Nanobody design against a pyrin domain-containing protein

The target is a pyrin domain-containing protein from Percomorphaceae.

Target sequence: LGASSDSTCRIMLNRLGSEDLKTFQRFLSLRTDPISVSRLEAADRTRTVDLMVQKYHAEGAKEVTEEILRKMSYNQLAAALNKS

Starting nanobody, numbered sequentially rather than by an antibody scheme: QVQLQESGGGLVQPGGSLRLSCAASGFTSSDVLMGWFRQAPGKEREFVAASLRSFGLTNYADSVKGRFTISTDNAKNTVYLQMNSLNSGDTAVYYCAALELPGRGLFSLTKKLYWGQGTQVTVSS

Predicted starting complex, target first:
């Protein structure tokens, strides 16, 4: 057993820069079970984690975080590949 | 002088396995997104797998999920691709790719993508 799912979420989000956080939050607002844009608009990393835990619970928040980070990493590589 | 050195390609029977390696050097940051792409003759280069080693997370193309595993050896600054259950559709030149990330903003788009020379994988039927 590793760190708690809540702690894992916080560690991951703390590694994001401000532009990356906004991108992460955009993905949260576009999920089929979203956190609304109005709740995310001024949220820092701590508040974003709290919102995810409130909505998805601790393990769900970890799973959602991992899913979004995988999408972001793919988009980063795809964008770099298309650069001429 | 970023350098990526691939190895492990070759000829394999359908259903067989190969393990590719990519050793990286010359990066100034420990935050490197590493991955594998492949290009079959007459086709566009396509994403295969990526490792976000700072988070211990991996990402795979749908066509390889469950068959391929990406892993890292941080002490050797090396990324691996274990390829199992190979079929003729996996025949391609496999390229190691790396994207050096700034210390903050791990997914910033201001960075250059570096490529290895490629290693041929051929699955003969």
């Amino acid at each position: 057993l590793g760190a708690s799912s809540d702690s894992t979420c916080r560690i991951m989000l703390n590694r994001l820069g401000s532009e990356d956080l906004k991108t992460f939050q955009r993905f949260l607002s576009l999920r089929t079970d979203p956190i609304s844009v109005s709740r995310l608009e001024a949220a820092d990393r701590t508040r974003t984690v709290d919102l995810m835990v409130q909505k998805y619970h601790a393990e769900g928040a970890k799973e959602v975080t991992e899913e979004i980070l995988r999408k972001m990493s793919y988009n980063q590589l795809a964008a770099a590949l298309n650069k001429s | 002088q970023v350098q990526l050195q691939e190895s492990g390609g070759g000829l394999v029977q359908p259903g067989g396995s190969l393990r590719l390696s990519c050793a990286a050097s010359g990066f100034t940051s420990s935050d490197v997104l590493m991955g594998w792409f492949r290009q079959a003759p007459g086709k566009e280069r396509e994403f295969v797998a990526a490792s976000l080693r700072s988070f211990g997370l991996t990402n795979y193309a749908d066509s390889v999920k469950g068959r391929f595993t990406i892993s890292t050896d941080n002490a050797k600054n090396t990324v691996y691709l274990q390829m199992n259950s190979l079929n003729s559709g996996d025949t391609a030149v496999y390229y190691c790719a790396a994207l050096e990330l700034p210390g903050r903003g791990l997914f910033s788009l201001t960075k250059k993508l570096y490529w290895g020379q490629g290693t041929q994988v051929t699955v003969s039927s």

Every structure and effect described here is a computed prediction, with no experimental confirmation.

1. Here L33I and L109I are examined. Predicted binding is essentially unaffected, so the starting design remains the reference, the best design so far and the one on which the next candidate is built. In CDR1, binder Leu33 rests against target Ser73, Gln76 and Leu77, and isoleucine keeps all but Gln76. Binder residue 109, in CDR3, only grazes target Gln76 in either form. Binder Leu99 and Leu113 gain packing on target Leu77 and Leu81 respectively, which may offset the small loss.

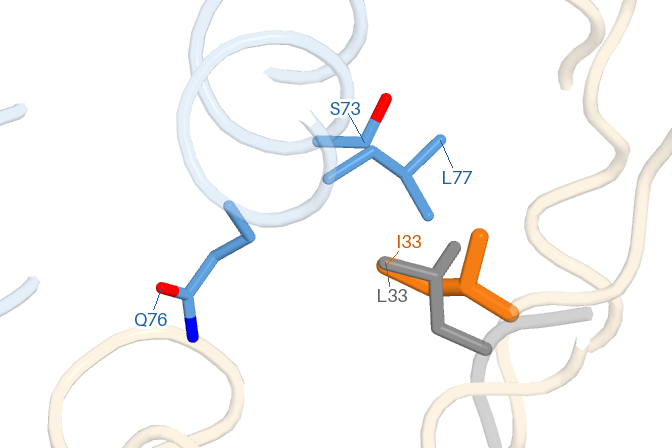
L33I is shown with the old side chain in gray, the new one in orange, and target Ser73, Gln76 and Leu77 in blue. The close-ups each come from a single predicted structure, whose polar contacts are dashed; a bond that most other predictions lack is treated as absent in the text.

2. With L57T, L99R and G105Q, the complex is predicted to form less readily. In the reference, binder Leu57 in CDR2 lies against target Glu66 and Leu69. In CDR3, Leu99 meets target Gln76 and Gly105 skims target Arg15, Gly17 and Asp20. The candidate has no reliable modelled placement. Trading two leucines for polar residues plausibly costs nonpolar packing, but the mutations cannot be judged separately.

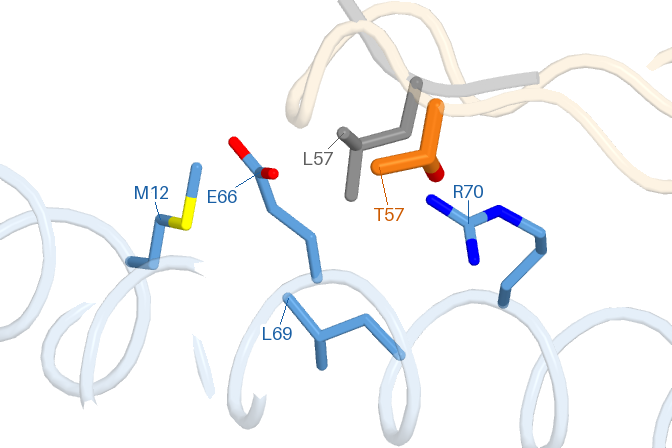
L57T is shown beside target Met12, Glu66, Leu69 and Arg70.

3. The next candidate carries S54G, S108Q and L113D. It is predicted to bind about as strongly as the reference and is not kept. Binder residue 54 hydrogen-bonds to target Arg15 through its backbone, which glycine can also do. Binder residue 108 loses its backbone bond to target Gln76, while residue 113 exchanges packing on target Ala80 for a salt bridge with Lys83. Binder Leu52 also gains contact with target Ser73, and the gains and losses appear to cancel.

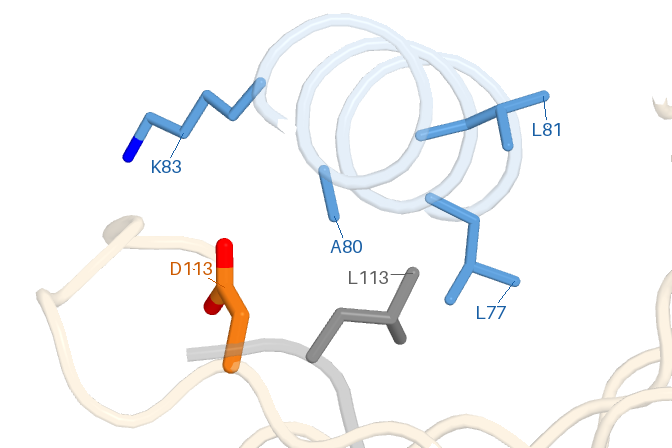
L113D is shown with target Leu77, Ala80, Leu81 and Lys83.

4. With L57F and T58I in place, the binder is predicted to underperform the reference. These CDR2 neighbors lie along a target helix, where Leu57 covers target Glu66 and Leu69 and the Thr58 backbone bonds to target Arg70. The new contacts are uncertain. A backbone bond needs no particular side chain, so a poorly fitting aromatic ring at 57 is one possible cause.

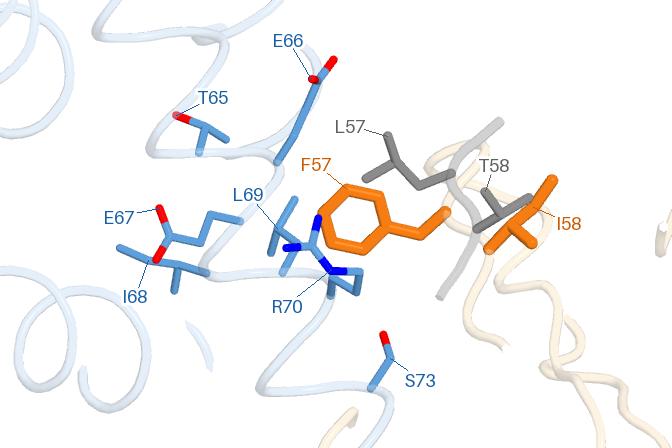
L57F and T58I are shown along target Thr65 to Arg70, with Ser73.

5. Predicted binding with L33I and K111E worsens. In the reference, binder Leu33 contacts target Ser73, Gln76 and Leu77, while Lys111 in CDR3 hardly reaches target Gln76. Since L33I is tolerated in candidate 1, suspicion falls on the charge reversal at 111. No dependable structure emerges, however, and the known contacts do not explain the loss.

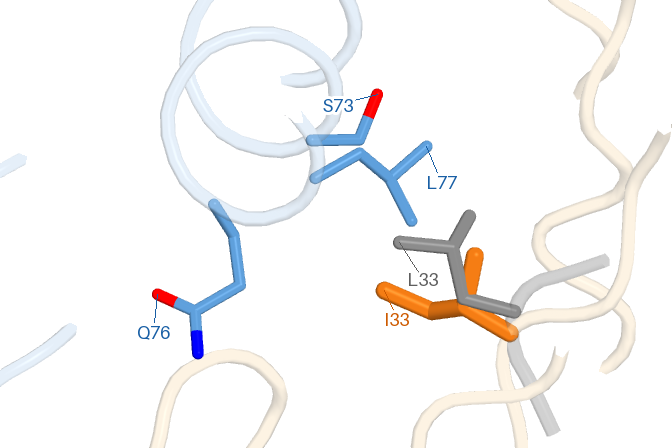
L33I is shown against target Ser73, Gln76 and Leu77.

6. The modelled grip of the F55L, L57V and L99G candidate on the target loosens. Binder Phe55 in CDR2 originally covers target Met12, Arg15 and Leu69, with Leu57 on target Glu66 and Leu69 and Leu99 on target Gln76. Each mutation removes nonpolar bulk, so together they may leave the interface underfilled, although the candidate cannot be placed well enough to tell.

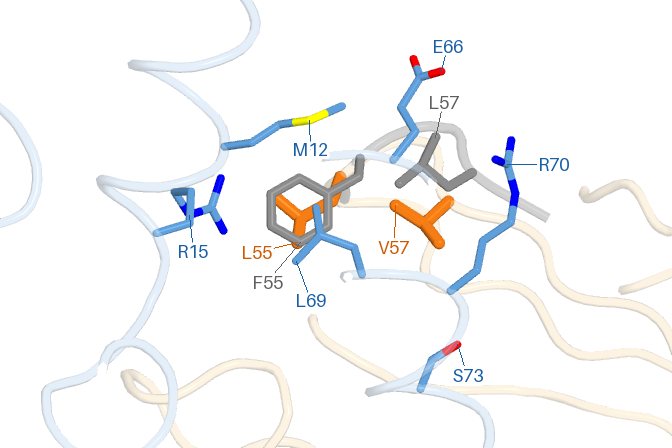
F55L and L57V are shown near target Met12, Arg15, Glu66 and Leu69.

7. Here L57K, N59D and L106D are examined. Predicted binding is greatly diminished, and the binder's position becomes uncertain. In the reference, binder Leu57 lies on target Glu66 and Leu69, Asn59 bonds to the backbone of target Arg70, and the Leu106 backbone bonds to target Asp20. Several penalties are plausible: lysine puts charge into a packing site, aspartate at 59 cannot donate a hydrogen bond as asparagine can, and aspartate at 106 may repel target Asp20.

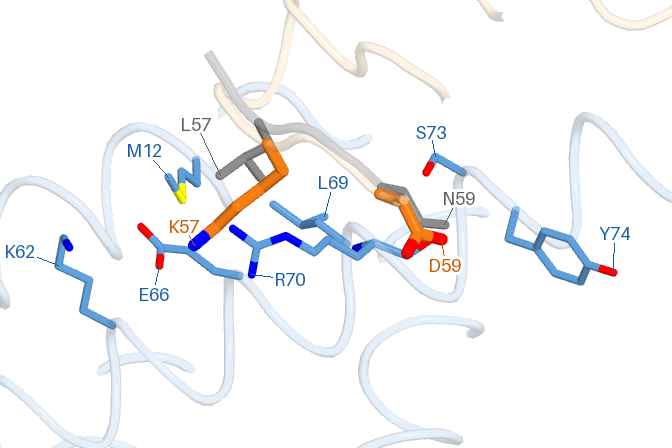
L57K and N59D are overlaid on the earlier design's pose, near target Glu66, Leu69, Arg70 and Tyr74.

8. With G105L and F107T, the complex is predicted to form about as readily, and the reference stands. Binder Phe107 in CDR3 contacts target Leu16, Asp20, Leu69, Met72 and Ser73. Threonine gives up that packing but keeps the backbone bond to target Asp20, adds a side-chain bond to it, and meets target Thr23. Binder Leu105 only brushes target Asp20, while Leu106 takes up contact with target Met72. The new bond and repacking seem to compensate for the missing ring.

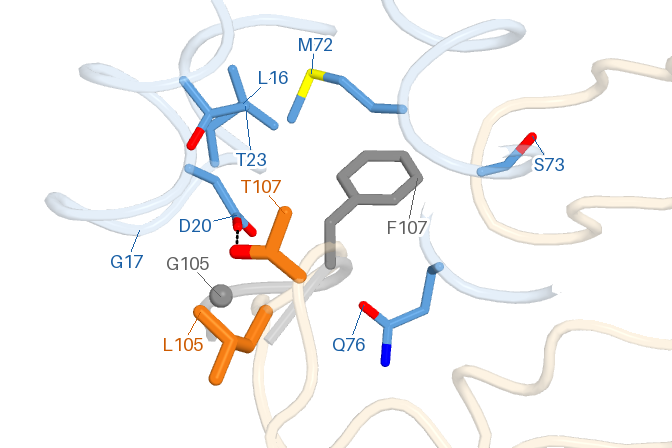
F107T and G105L are shown with target Leu16, Asp20, Thr23 and Met72.

9. The next candidate carries F55W and L57H. It is predicted to bind far more weakly than the reference, with no trustworthy arrangement on the target. Binder Phe55 and Leu57 together cover the target patch of Met12, Arg15, Glu66 and Leu69. Tryptophan may be too large for this space, and histidine too polar to replace leucine.

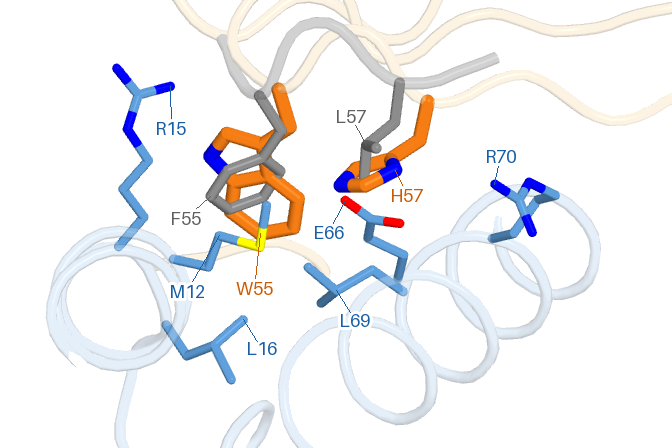
F55W and L57H are shown beside target Met12, Arg15, Glu66 and Leu69.

10. With L33I and F55L in place, the binder is predicted to outperform the reference, and it becomes the new reference. Binder Ile33 again keeps target Ser73 and Leu77 but releases Gln76. Binder Leu55 retains target Met12 and gives up Arg15 and Leu69. Meanwhile, binder Leu57 gains target Arg70, and Leu99 gains target Leu77 and Ala80. The smaller residue at 55 may let these leucines settle closer, which would also fit candidate 6, where F55L comes with both replaced. Neither mutation is tested alone, so the credit belongs to the pair.

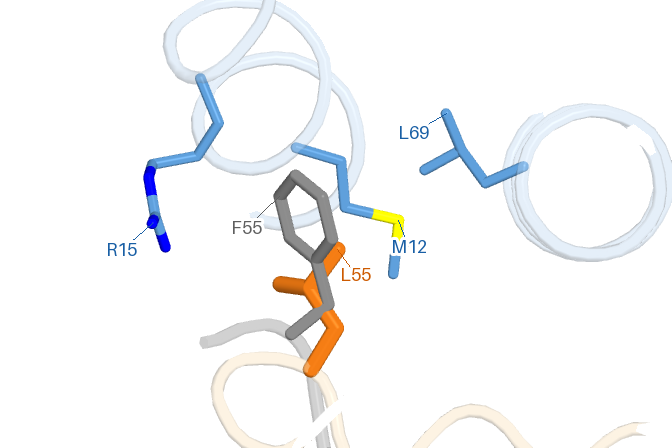
F55L is shown with target Met12, Arg15 and Leu69.

11. Predicted binding with R104E and F107Y worsens sharply. In the current reference, binder Arg104 in CDR3 lightly touches target Asn14 and Arg15. Binder Phe107 nestles among target Leu16, Asp20, Met72, Ser73 and Gln76, with backbone bonds to Asp20 and Gln76. The candidate's contacts are unresolved. Tyrosine's hydroxyl may be hard to accommodate there, or the loop may tolerate an added acid poorly.

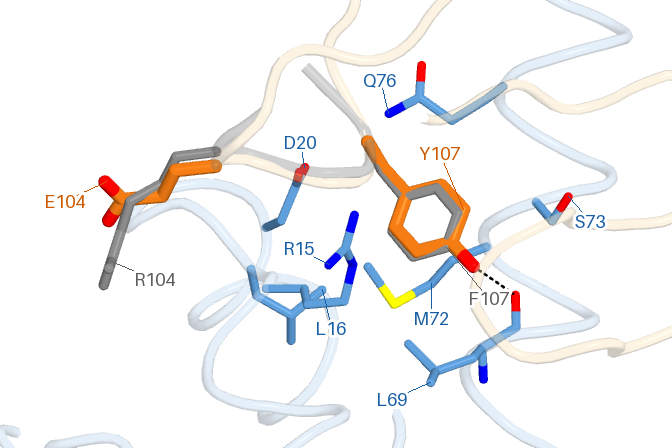
F107Y and R104E are shown near target Arg15, Leu16, Asp20 and Met72.

12. The modelled grip of the T58W and L113H candidate loosens greatly, leaving no well-defined complex. In the reference, the backbone of binder Thr58 bonds to target Arg70, and Leu113 in CDR3 lies on target Ala80 and Leu81. Bulky tryptophan could displace that backbone, and histidine is a poorer partner for a nonpolar patch. Candidate 3 tolerates aspartate at 113, though, so polarity there is unlikely to be the whole explanation.

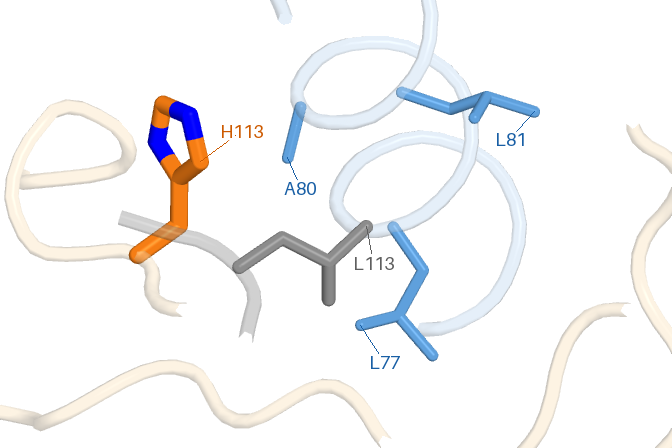
L113H is shown against target Leu77, Ala80 and Leu81.

13. Here S54K, G105L and T110P are examined. Predicted binding is diminished. Binder Lys54 loses serine's hydrogen bond to target Arg15, Leu105 comes to rest on target Gly17, and Pro110 drops a faint contact with target Gln76. The backbone of binder Arg104 gains a bond to target Arg15, but Leu106 and Phe107 lose their backbone bonds to target Asp20, and Leu99 leaves target Leu77. Since candidate 8 tolerates G105L, proline's rigidity may be what disturbs CDR3.

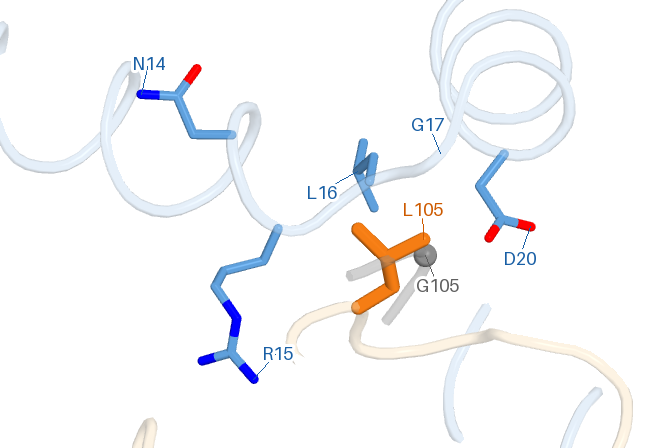
G105L is shown with target Asn14 to Gly17 and Asp20.

14. With D31N, R104G and S108T, the complex is predicted to form about as readily, and the reference is unchanged. Binder Asp31 in CDR1 makes a salt bridge with target Arg15, whereas neutral asparagine finds no steady partner. Binder residues 104 and 108 are marginal contacts before and after, and Leu106 loses its backbone bond to target Arg15. These links to Arg15 appear dispensable in this combination.

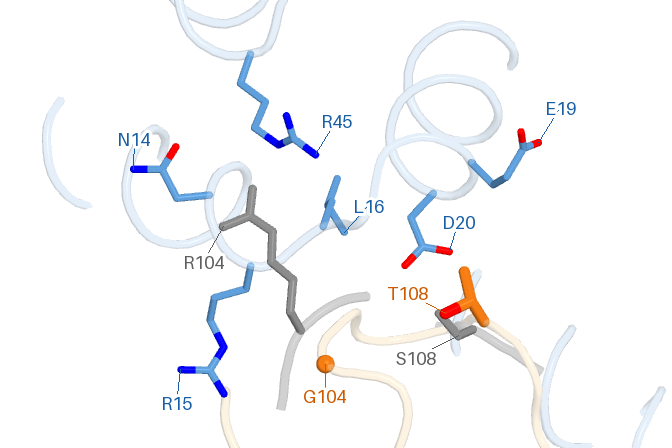
S108T and R104G are shown near target Asn14, Arg15, Glu19 and Asp20.

15. The next candidate carries L52I, G103E and F107Y. It is predicted to bind far more weakly than the reference and cannot be positioned reliably. Binder Leu52 and Gly103 originally just graze target Ser73 and Arg15 respectively, whereas Phe107 packs broadly around target Leu16, Asp20 and Met72. The echo of candidate 11 casts doubt on tyrosine at 107, but both candidates also add a glutamate to CDR3, so the cause stays open.

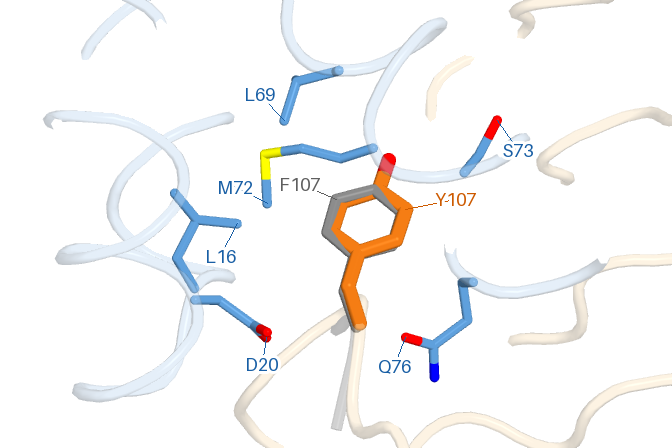
F107Y is shown among target Leu16, Asp20, Met72, Ser73 and Gln76.

16. With D31N and G105S in place, the binder is predicted to underperform the reference. Binder residue 31 again loses its salt bridge with target Arg15, while Ser105 turns a glancing contact with target Asp20 into a hydrogen bond. D31N is tolerated in candidate 14, so the contacts do not fully explain the decline. A new hydrogen bond need not repay the cost of stripping water from its partners.

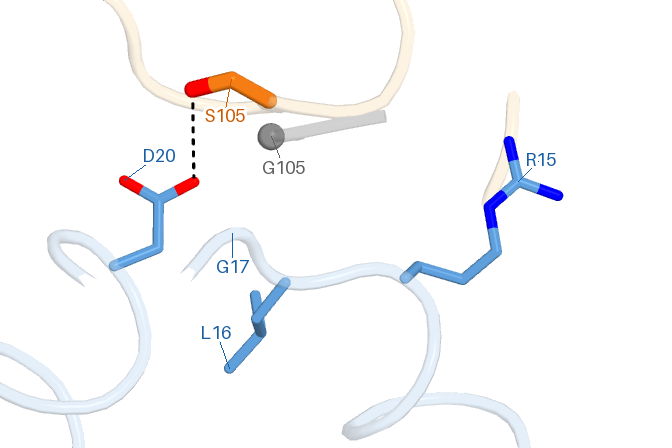
G105S is shown with target Arg15, Leu16, Gly17 and Asp20.

17. Predicted binding with N59T, L106W and S108L worsens sharply. In the reference, binder Asn59 leans on target Arg70 and bonds to its backbone. Binder Leu106 lies against target Arg15 and makes backbone bonds to Arg15 and Asp20, while Ser108 sits at the edge of the interface. With the new geometry unknown, one reading is that threonine is too short to keep asparagine's bond and the larger residues crowd CDR3.

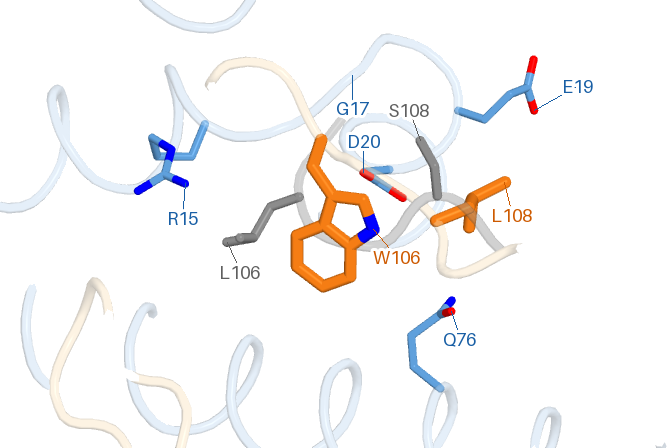
L106W and S108L are overlaid on the earlier design's pose, near target Arg15, Asp20 and Gln76.

18. The modelled grip of the D31N, L52R and S54K candidate tightens greatly, making it the new reference. The binder shifts on the target. Its Asn31 trades the salt bridge with target Arg15 for packing on Leu16 and a hydrogen bond to Asp20. Where binder Leu52 scarcely reaches target Ser73, the longer arginine lies on target Leu69 and bonds to Ser73 and Gln76, a role suited to its nonpolar stem and polar tip. Binder Lys54 replaces a hydrogen bond to target Arg15 with packing, despite their like charges. Binder Ser30 now engages target Arg15 as Leu106 releases it, and Phe47 leaves target Tyr74. D31N and S54K appear earlier without benefit, which suggests that L52R enables the shift, but the gain is shown only for all three together.

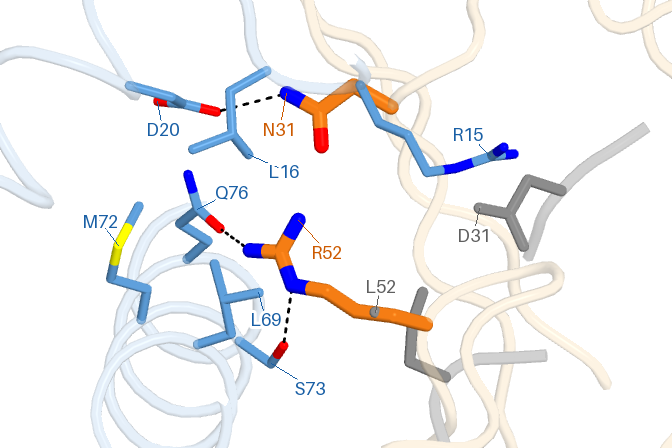
L52R and D31N are shown with target Leu16, Asp20, Leu69, Ser73 and Gln76.

19. Here K54T and R104G are examined. Predicted binding is greatly diminished, with no dependable placement. In the shifted reference, binder Lys54 lies on target Arg15. Binder Arg104 bonds to target Asn14, pairs backbones with Leu16, and packs against Asn14 and the like-charged Arg45. R104G is tolerated in candidate 14, where the arginine does little, but now it probably removes a real support. The shorter side chain at 54 may also contribute.

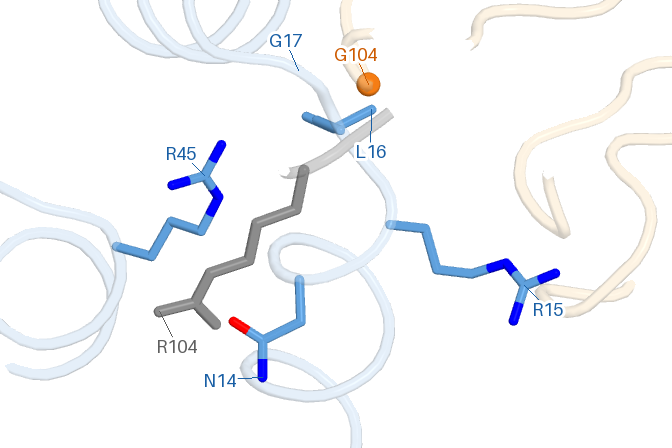
R104G is overlaid on the earlier design's pose, beside target Asn14, Leu16 and Arg45.

The best design overall is candidate 18, which carries D31N, L33I, L52R, S54K and F55L. It has a confidently modelled interface and is predicted to bind far better than the starting nanobody.

Final sequence: QVQLQESGGGLVQPGGSLRLSCAASGFTSSNVIMGWFRQAPGKEREFVAASRRKLGLTNYADSVKGRFTISTDNAKNTVYLQMNSLNSGDTAVYYCAALELPGRGLFSLTKKLYWGQGTQVTVSS

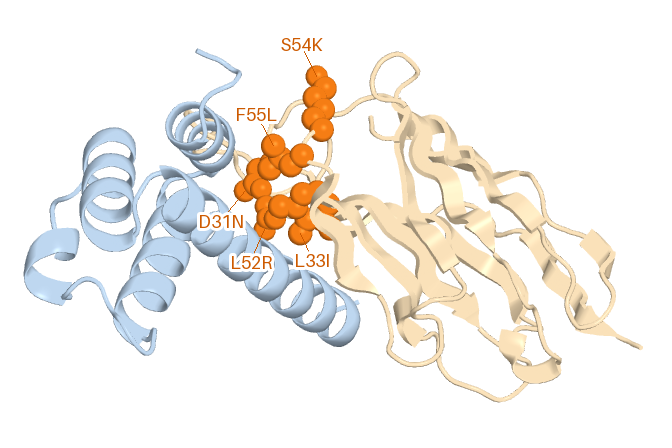
The final complex is shown with the target in pale blue, the binder in pale orange, and side chains that differ from the start as orange spheres.

The predictions favor a binder that covers the target's helical surface with nonpolar side chains. Binder Ile33, Leu99 and Leu113, with framework Phe37, Phe47 and Trp115, cover the patch formed by target Leu77, Ala80 and Leu81. In CDR2, medium-sized aliphatic residues are favored, with Leu55 on target Met12 and Arg15 and Leu57 on target Glu66, Leu69 and Arg70. The binder's Thr58 backbone and Asn59 amide hold target Arg70.

The favored polar contacts come as a set. Binder Arg52 reaches target Ser73 and Gln76, Asn31 bonds to target Asp20, and Ser30 and Lys54 meet target Arg15. In this arrangement the long side chain of binder Arg104 also engages target Asn14, so a mutation tolerated before a shift needs testing again afterward.

The predictions disfavor every candidate that replaces binder Leu57, Thr58 or Asn59, puts tryptophan at 55, 58 or 106, puts tyrosine at 107, or adds an acid at 103, 104, 106 or 111. Each of these mutations comes with others, so they are patterns to avoid rather than proven individual causes.